# Designing a minibinder against a Vibrio YafQ family toxin

The target is a type II toxin-antitoxin system YafQ family toxin from Vibrio.

Target sequence: MSIPDIVEVGKIISKLQRAETLDAKNVDHSLTGNWVGFRDCHIKPDLLLIYRIFDGQLQLARIGSHSDLF

Starting binder sequence: SLSDEIEALLILYNIALAAINSAPEEDEEYEKLRKKLEKIEEEDNEEKLIKLVSEVFELLLKRLTSSPNYFLTIDKDGNVKLAKFDESEEEQ

All structures here are computer models, and every effect on binding is predicted from them rather than measured.

## Variant 1: methionine in place of Leu61, valine in place of Leu72

Binder Leu61, in helix 3, rests against target Ile63. Binder Leu72, in strand 1, contacts target Leu60 and shares a backbone hydrogen bond with it.

The pair is predicted to strengthen binding and becomes the current lead. Met61 keeps its contact and also reaches target Arg62, while Val72 preserves both links to Leu60. Methionine's flexible reach or valine's preference for strands could account for the gain.

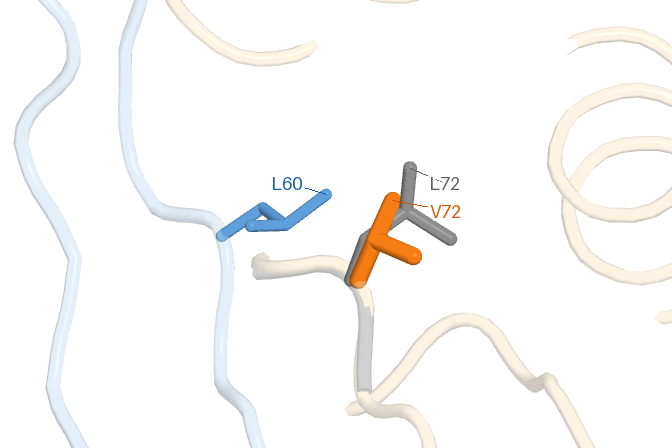
Valine in place of Leu72 beside target Leu60, with the old side chain gray, the new one orange and the target blue. These views use one predicted model apiece and draw its polar contacts as dashes; the text counts only contacts that most of the models share.

## Variant 2: threonine in place of Ile74

Binder Ile74, in strand 1, lies against target Gln17 and Leu58 and pairs with the Leu58 backbone.

This variant is inferior by the score and is set aside. Thr74 retains those contacts and adds a hydrogen bond to Gln17. That bond probably fails to repay the loss of nonpolar surface and the cost of taking a hydroxyl out of water.

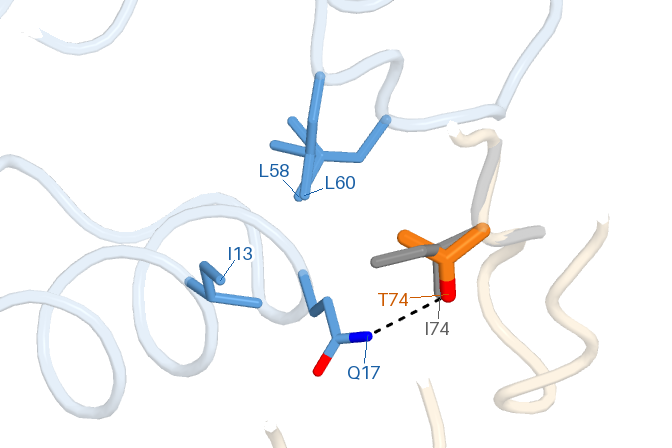
Threonine in place of Ile74, with target Ile13, Gln17, Leu58 and Leu60.

## Variant 3: serine in place of Thr73, isoleucine in place of Gly78

Binder Thr73, in strand 1, hydrogen-bonds to target Gln57. Binder Gly78, in strand 2, grazes target Gln17.

Together the mutations are predicted to be beneficial, and both are carried forward. Ser73 keeps the hydrogen bond and Ile78 still only grazes Gln17, so the local contacts do not explain the gain. Elsewhere, binder Phe57 picks up target Ile6, and helix 1 trades contacts with target Val7 for ones with Lys11 and Gln17, suggesting a shift in fit.

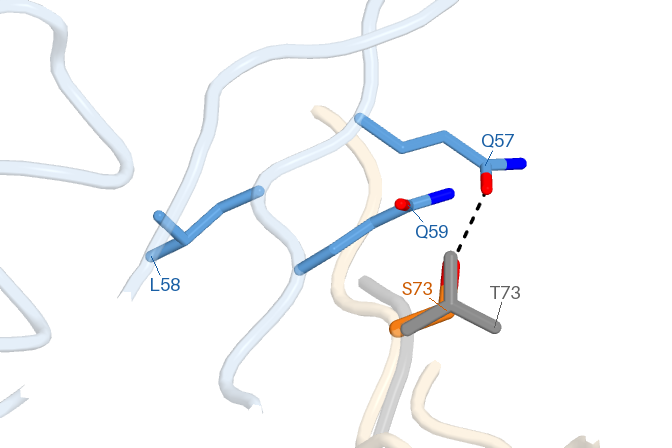
Serine in place of Thr73, with target Gln57, Leu58 and Gln59.

## Variant 4: aspartate in place of Ser54

Binder Ser54, in helix 3, hydrogen-bonds to the backbone of target Met1 and touches target Ile6.

The mutation is predicted to be neutral, so the current lead stands. Asp54 rests against Met1 but gives up the hydrogen bond and Ile6. Binder Ile50 also loses target Ile3, while binder Ile78 settles against target Gln17. The gains and losses may cancel.

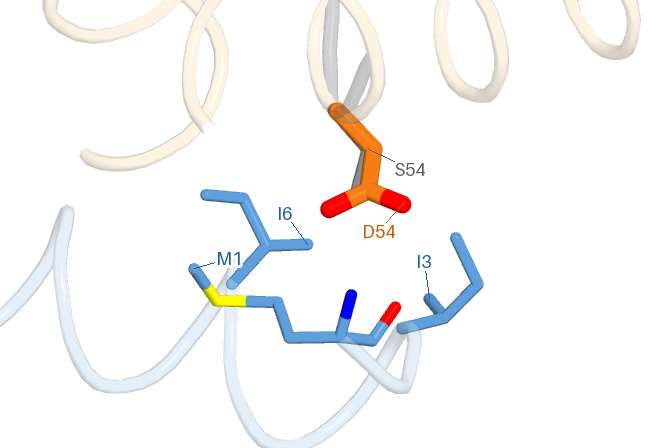
Aspartate in place of Ser54, with target Met1, Ile3 and Ile6.

## Variant 5: isoleucine in place of Val53

Binder Val53, in helix 3, has no lasting contact with the target.

The variant is superior by the score and takes over as the current lead. Ile53, larger by one carbon, just reaches target Ile6. It may extend the hydrophobic patch there or improve the binder's own packing.

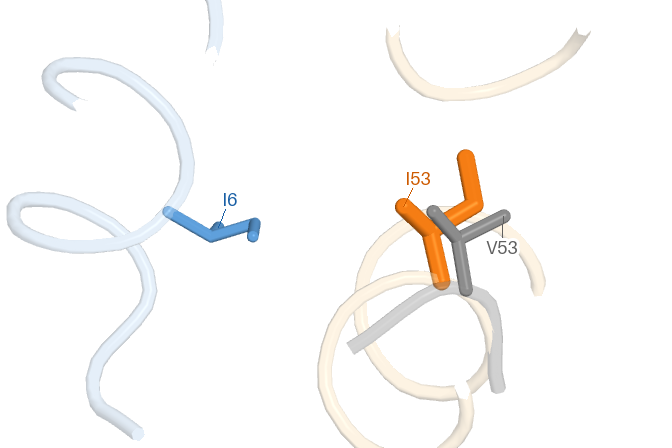
Isoleucine in place of Val53, with target Ile6.

## Variant 6: alanine in place of Ser54, arginine in place of Thr65, methionine in place of Tyr70

Binder Ser54 contacts target Ile6 and bonds to the Met1 backbone. Further along helix 3, Thr65 brushes target Arg62, Asp68 and Leu69. Binder Tyr70, in strand 1, skims target Ala61 and Arg62.

The combination is predicted to be advantageous, and all three mutations enter the current lead. Arg65 forms a salt bridge with Asp68, Ala54 keeps Ile6 without the hydrogen bond, and Met70 stays peripheral. Binder Leu12 also gains target Val9. The charge pair is a plausible cause, as is alanine's preference for helices, but neither is tested alone.

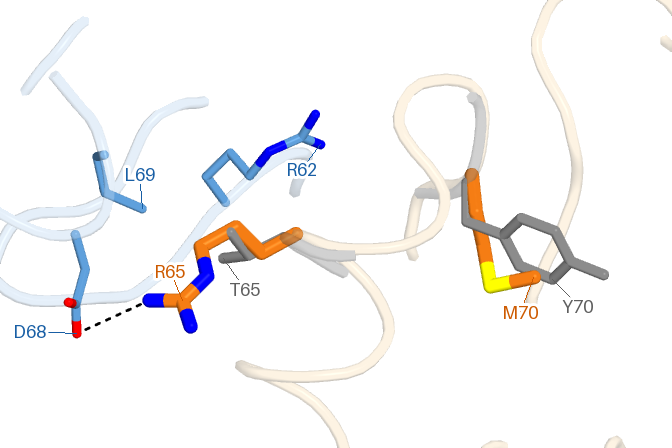
Arginine in place of Thr65 and methionine in place of Tyr70, with target Arg62, Asp68 and Leu69.

## Variant 7: alanine in place of Glu5, leucine in place of Asn21, methionine in place of Ser67

Binder Glu5, in helix 1, lightly touches target Lys11. Asn21 in the same helix and Ser67 in a binder loop have no regular target partner.

The set is predicted to be strongly deleterious and is dropped. Contacts at these positions are unchanged and offer no explanation. Removing a negative charge near Lys11 or exposing more nonpolar surface might contribute.

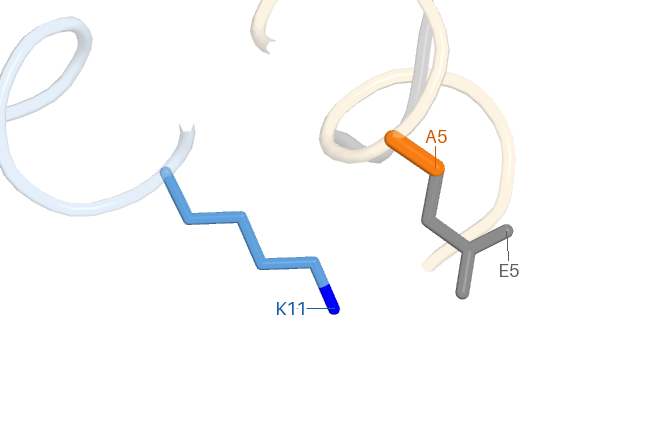
Alanine in place of Glu5, with target Lys11.

## Variant 8: threonine in place of Ile74, alanine in place of Ser88, asparagine in place of Glu89

In the current lead, Ile74 sits against target Leu58 and Leu60 and bonds to the Leu58 backbone. Binder Ser88 and Glu89, in helix 4, lie outside the interface.

Predicted binding weakens sharply, and the variant is discarded. Its position on the target cannot be modelled reliably, so its contacts are unknown. Variant 2 makes Thr74 the likeliest cause, without clearing the other two.

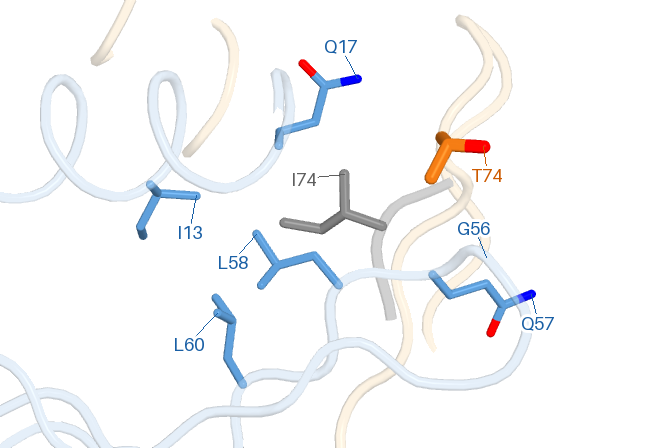
Threonine in place of Ile74, with the variant overlaid on the earlier design's pose near target Ile13, Gln17, Leu58 and Leu60.

## Variant 9: isoleucine in place of Phe71, alanine in place of Ser88

Binder Phe71, in strand 1, leans on target Gln59, while binder Ser88 makes no consistent contact.

The pair is predicted to be tolerated, with no clear gain, and is not adopted. Ile71 touches target Gln59, Leu60 and Ala61, and Ala88 remains off the interface. The aromatic ring seems dispensable, and touching more residues need not improve a design.

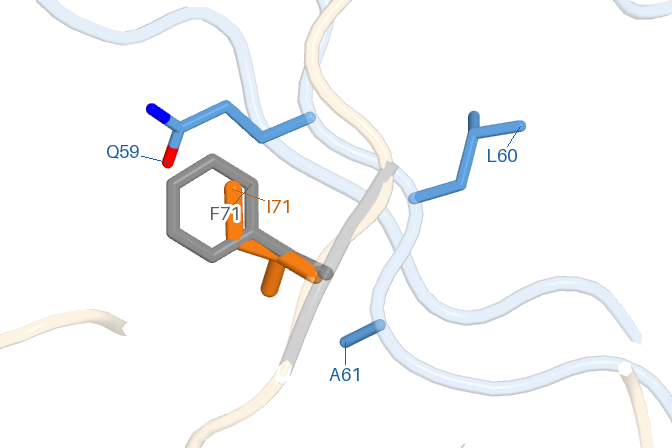
Isoleucine in place of Phe71, with target Gln59, Leu60 and Ala61.

## Variant 10: isoleucine in place of Ala8, valine in place of Leu64

Binder Ala8, in helix 1, fits against target Gly10 and Lys11. Binder Leu64, in helix 3, contacts target Ala61 and makes a backbone hydrogen bond to target Arg62.

By the score this variant is far inferior, and the current lead stays. Ile8 adds target Val7, but Val64 loses the hydrogen bond and only skims its partners. Binder Leu12, Met61 and Val72 lose target Val9, Met1 and Leu60 side-chain packing, respectively, although other contacts form. Isoleucine may crowd the close approach at Gly10, while valine may be too short and less suited to a helix.

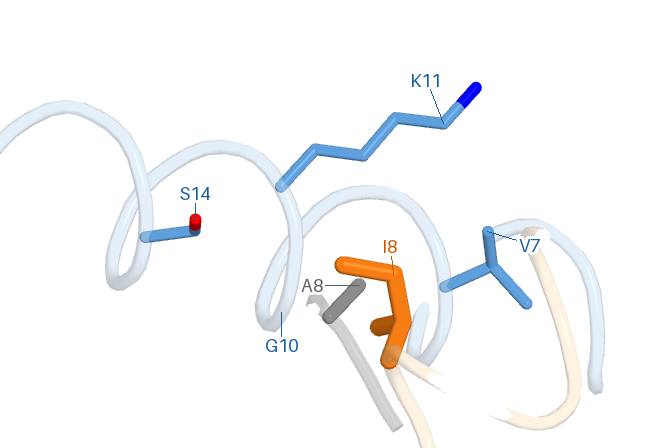
Isoleucine in place of Ala8, with target Val7, Gly10, Lys11 and Ser14.

## Variant 11: valine in place of Leu64, threonine in place of Ile74

Binder Leu64 engages target Ala61 and Arg62, and binder Ile74 covers target Leu58 and Leu60.

The two mutations are predicted to be highly damaging, and neither is kept. Val64 again loosens its hold, and Thr74 bonds to target Gln17 but leaves Leu60. The salt bridge from binder Arg65 to target Asp68 also disappears. Shrinking two hydrophobic side chains probably undermines the fit along this target strand.

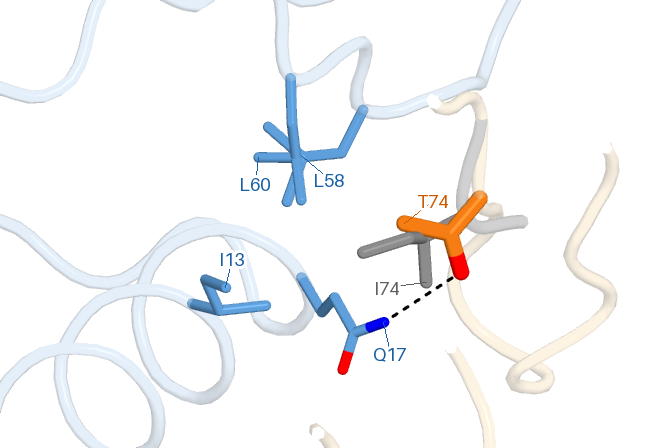
Threonine in place of Ile74, near target Ile13, Gln17, Leu58 and Leu60.

## Variant 12: lysine in place of Leu17, glutamine in place of Ala83

Neither binder Leu17, in helix 1, nor binder Ala83, in strand 2, regularly meets the target.

The pair is predicted to weaken binding greatly and is rejected. Lys17 stays off the interface, and Gln83 just brushes target Gln57 and Gln59. Among other shifts, binder Ile11 loses target Ile13 and binder Leu64 loses its bond to target Arg62. The effect may be indirect, through disturbed packing within the binder.

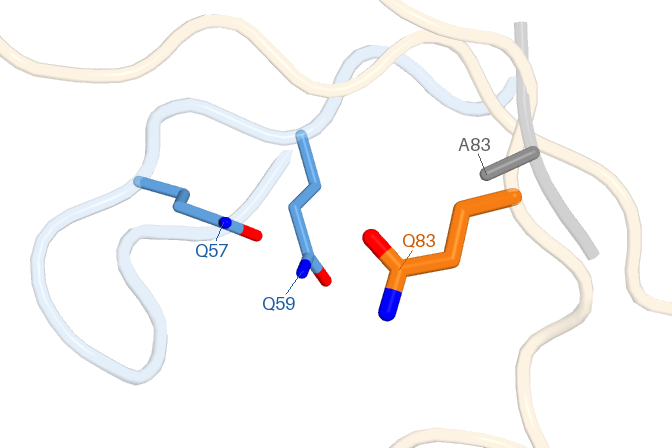
Glutamine in place of Ala83, with target Gln57 and Gln59.

## Variant 13: serine in place of Asp86

Binder Asp86, in helix 4, has no stable target partner.

The predicted effect is neutral, and the current lead keeps aspartate. Ser86 finds no partner either, which suggests that this charge matters little to the interface.

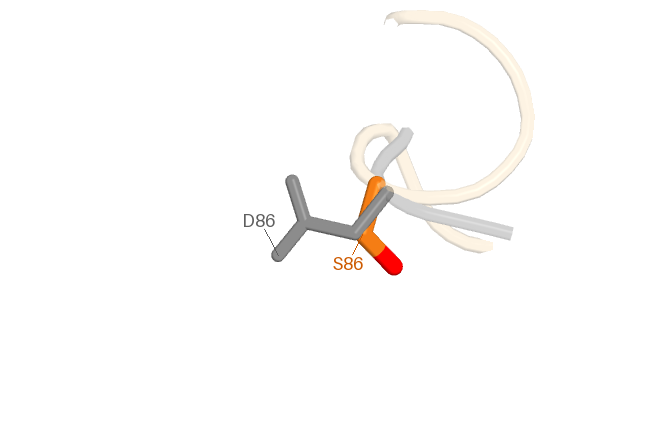
Serine in place of Asp86, with no target residue near enough to show.

## Variant 14: valine in place of Leu64, asparagine in place of Glu89

Binder Leu64 contacts target Ala61 and Arg62, whereas binder Glu89 sits outside the interface.

This variant is predicted to be severely deleterious and goes no further. Val64 loses close packing and the backbone hydrogen bond, and Asn89 makes no lasting contact. Every variant with Val64 has fared much worse, which points to that mutation, though it has always come with another.

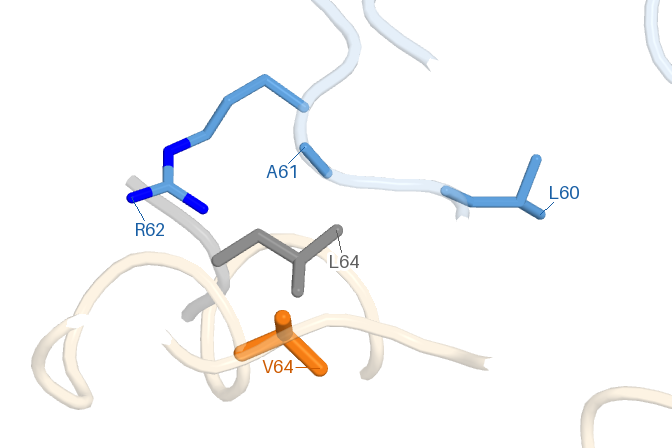
Valine in place of Leu64, with target Leu60, Ala61 and Arg62.

## Variant 15: arginine in place of Ile11

Binder Ile11, in helix 1, nestles against target Ile13 and Ser14.

The mutation is predicted to be very damaging, so isoleucine stays. Arg11 keeps Ile13 but exchanges Ser14 for target Gln17. Binder Lys76 loses its backbone hydrogen bond to Gln17, and binder Lys51 loses target Ile3. A long, charged side chain probably fits poorly where these helices meet.

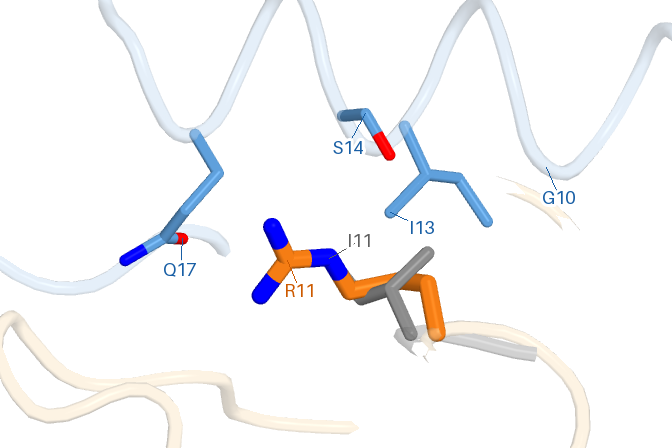
Arginine in place of Ile11, with target Gly10, Ile13, Ser14 and Gln17.

## Variant 16: threonine in place of Ile74, glutamine in place of Ala83

Binder Ile74 spans target Leu58 and Leu60, while binder Ala83 has no persistent contact.

The result is far inferior by the score, leaving the current lead unchanged. Thr74 holds Leu58 and bonds to target Gln17 but loses Leu60, and Gln83 only grazes target Gln57 and Gln59. Reduced hydrophobic contact at position 74 is a likely contributor, while the share of Gln83 is unresolved.

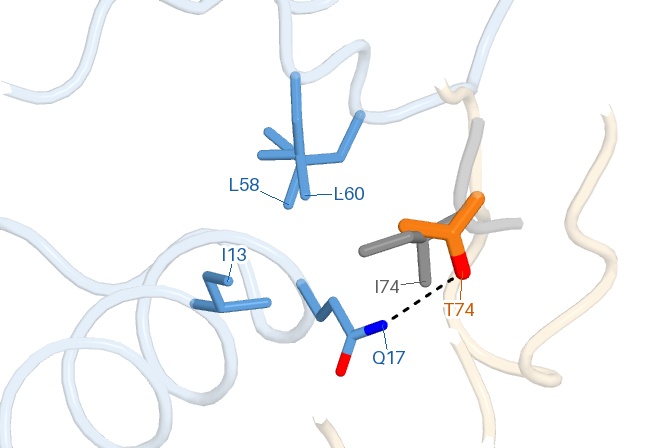
Threonine in place of Ile74, beside target Ile13, Gln17, Leu58 and Leu60.

## Variant 17: methionine in place of Lys36

Binder Lys36, in helix 2, lies away from the target.

Binding is predicted to weaken markedly, and the mutation is dropped. Met36 does not reach the target either, yet the interface shifts, with binder Leu12 losing target Val9 and binder Leu64 losing its bond to target Arg62. Direct contacts cannot explain this, and the lysine may instead support the binder's fold.

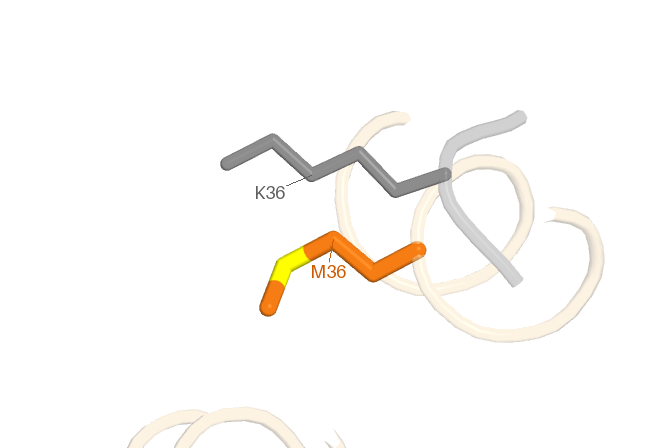
Methionine in place of Lys36, with the old binder overlaid on the new pose and no target residue near enough to show.

## Variant 18: threonine in place of Ile74

The mutation from variant 2 is now made alone in the current lead, where Ile74 contacts target Leu58 and Leu60.

It is predicted to be strongly deleterious and is not retained. Thr74 keeps only the backbone hydrogen bond to Leu58, losing the packing against both leucines. Binder Ile11 also loses target Ile13, and binder Lys76 its bond to target Gln17. Strand pairing apparently cannot make up for a smaller, more polar side chain here.

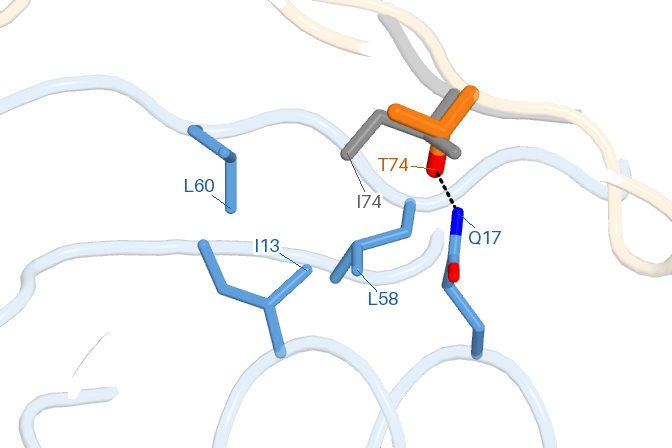
Threonine in place of Ile74, among target Ile13, Gln17, Leu58 and Leu60.

## The final design

The best design is variant 6, which is far superior to the start by the score and has a confidently predicted interface. Its accumulated mutations give the binder Ile53, Ala54, Met61, Arg65, Met70, Val72, Ser73 and Ile78.

Final sequence: SLSDEIEALLILYNIALAAINSAPEEDEEYEKLRKKLEKIEEEDNEEKLIKLIAEVFELLMKRLRSSPNMFVSIDKDINVKLAKFDESEEEQ

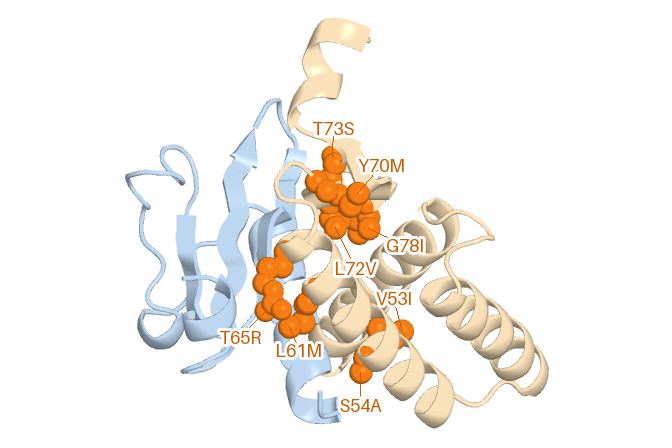
The final complex, with the target pale blue, the binder pale orange and the side chains that differ from the start as orange spheres.

## What this target wants from a binder

The predictions favor a hydrophobic face against target Ile3, Ile6, Val9 and Ile13, supplied by binder Ile11, Leu12, Ile15, Ile50, Ile53, Ala54 and Phe57. A small residue at binder position 8 appears to suit target Gly10.

They also favor a binder strand that pairs with target Leu58 and Leu60 through Val72 and Ile74, with the clearest evidence for a nonpolar side chain at 74. Nearby, binder Met61 and Leu64 provide hydrophobic reach to target Ile63 and Ala61. Polar contacts complete the modelled interface, including salt bridges from binder Glu7 to target Arg18 and from binder Arg65 to target Asp68.

Binder positions 54, 71, 86 and 88 appear to allow some variation. The predictions argue against threonine at 74, arginine at 11 and methionine at 36, each tested alone, and less directly against valine at 64. They also favor caution outside the interface, where a mutation can be costly without ever touching the target.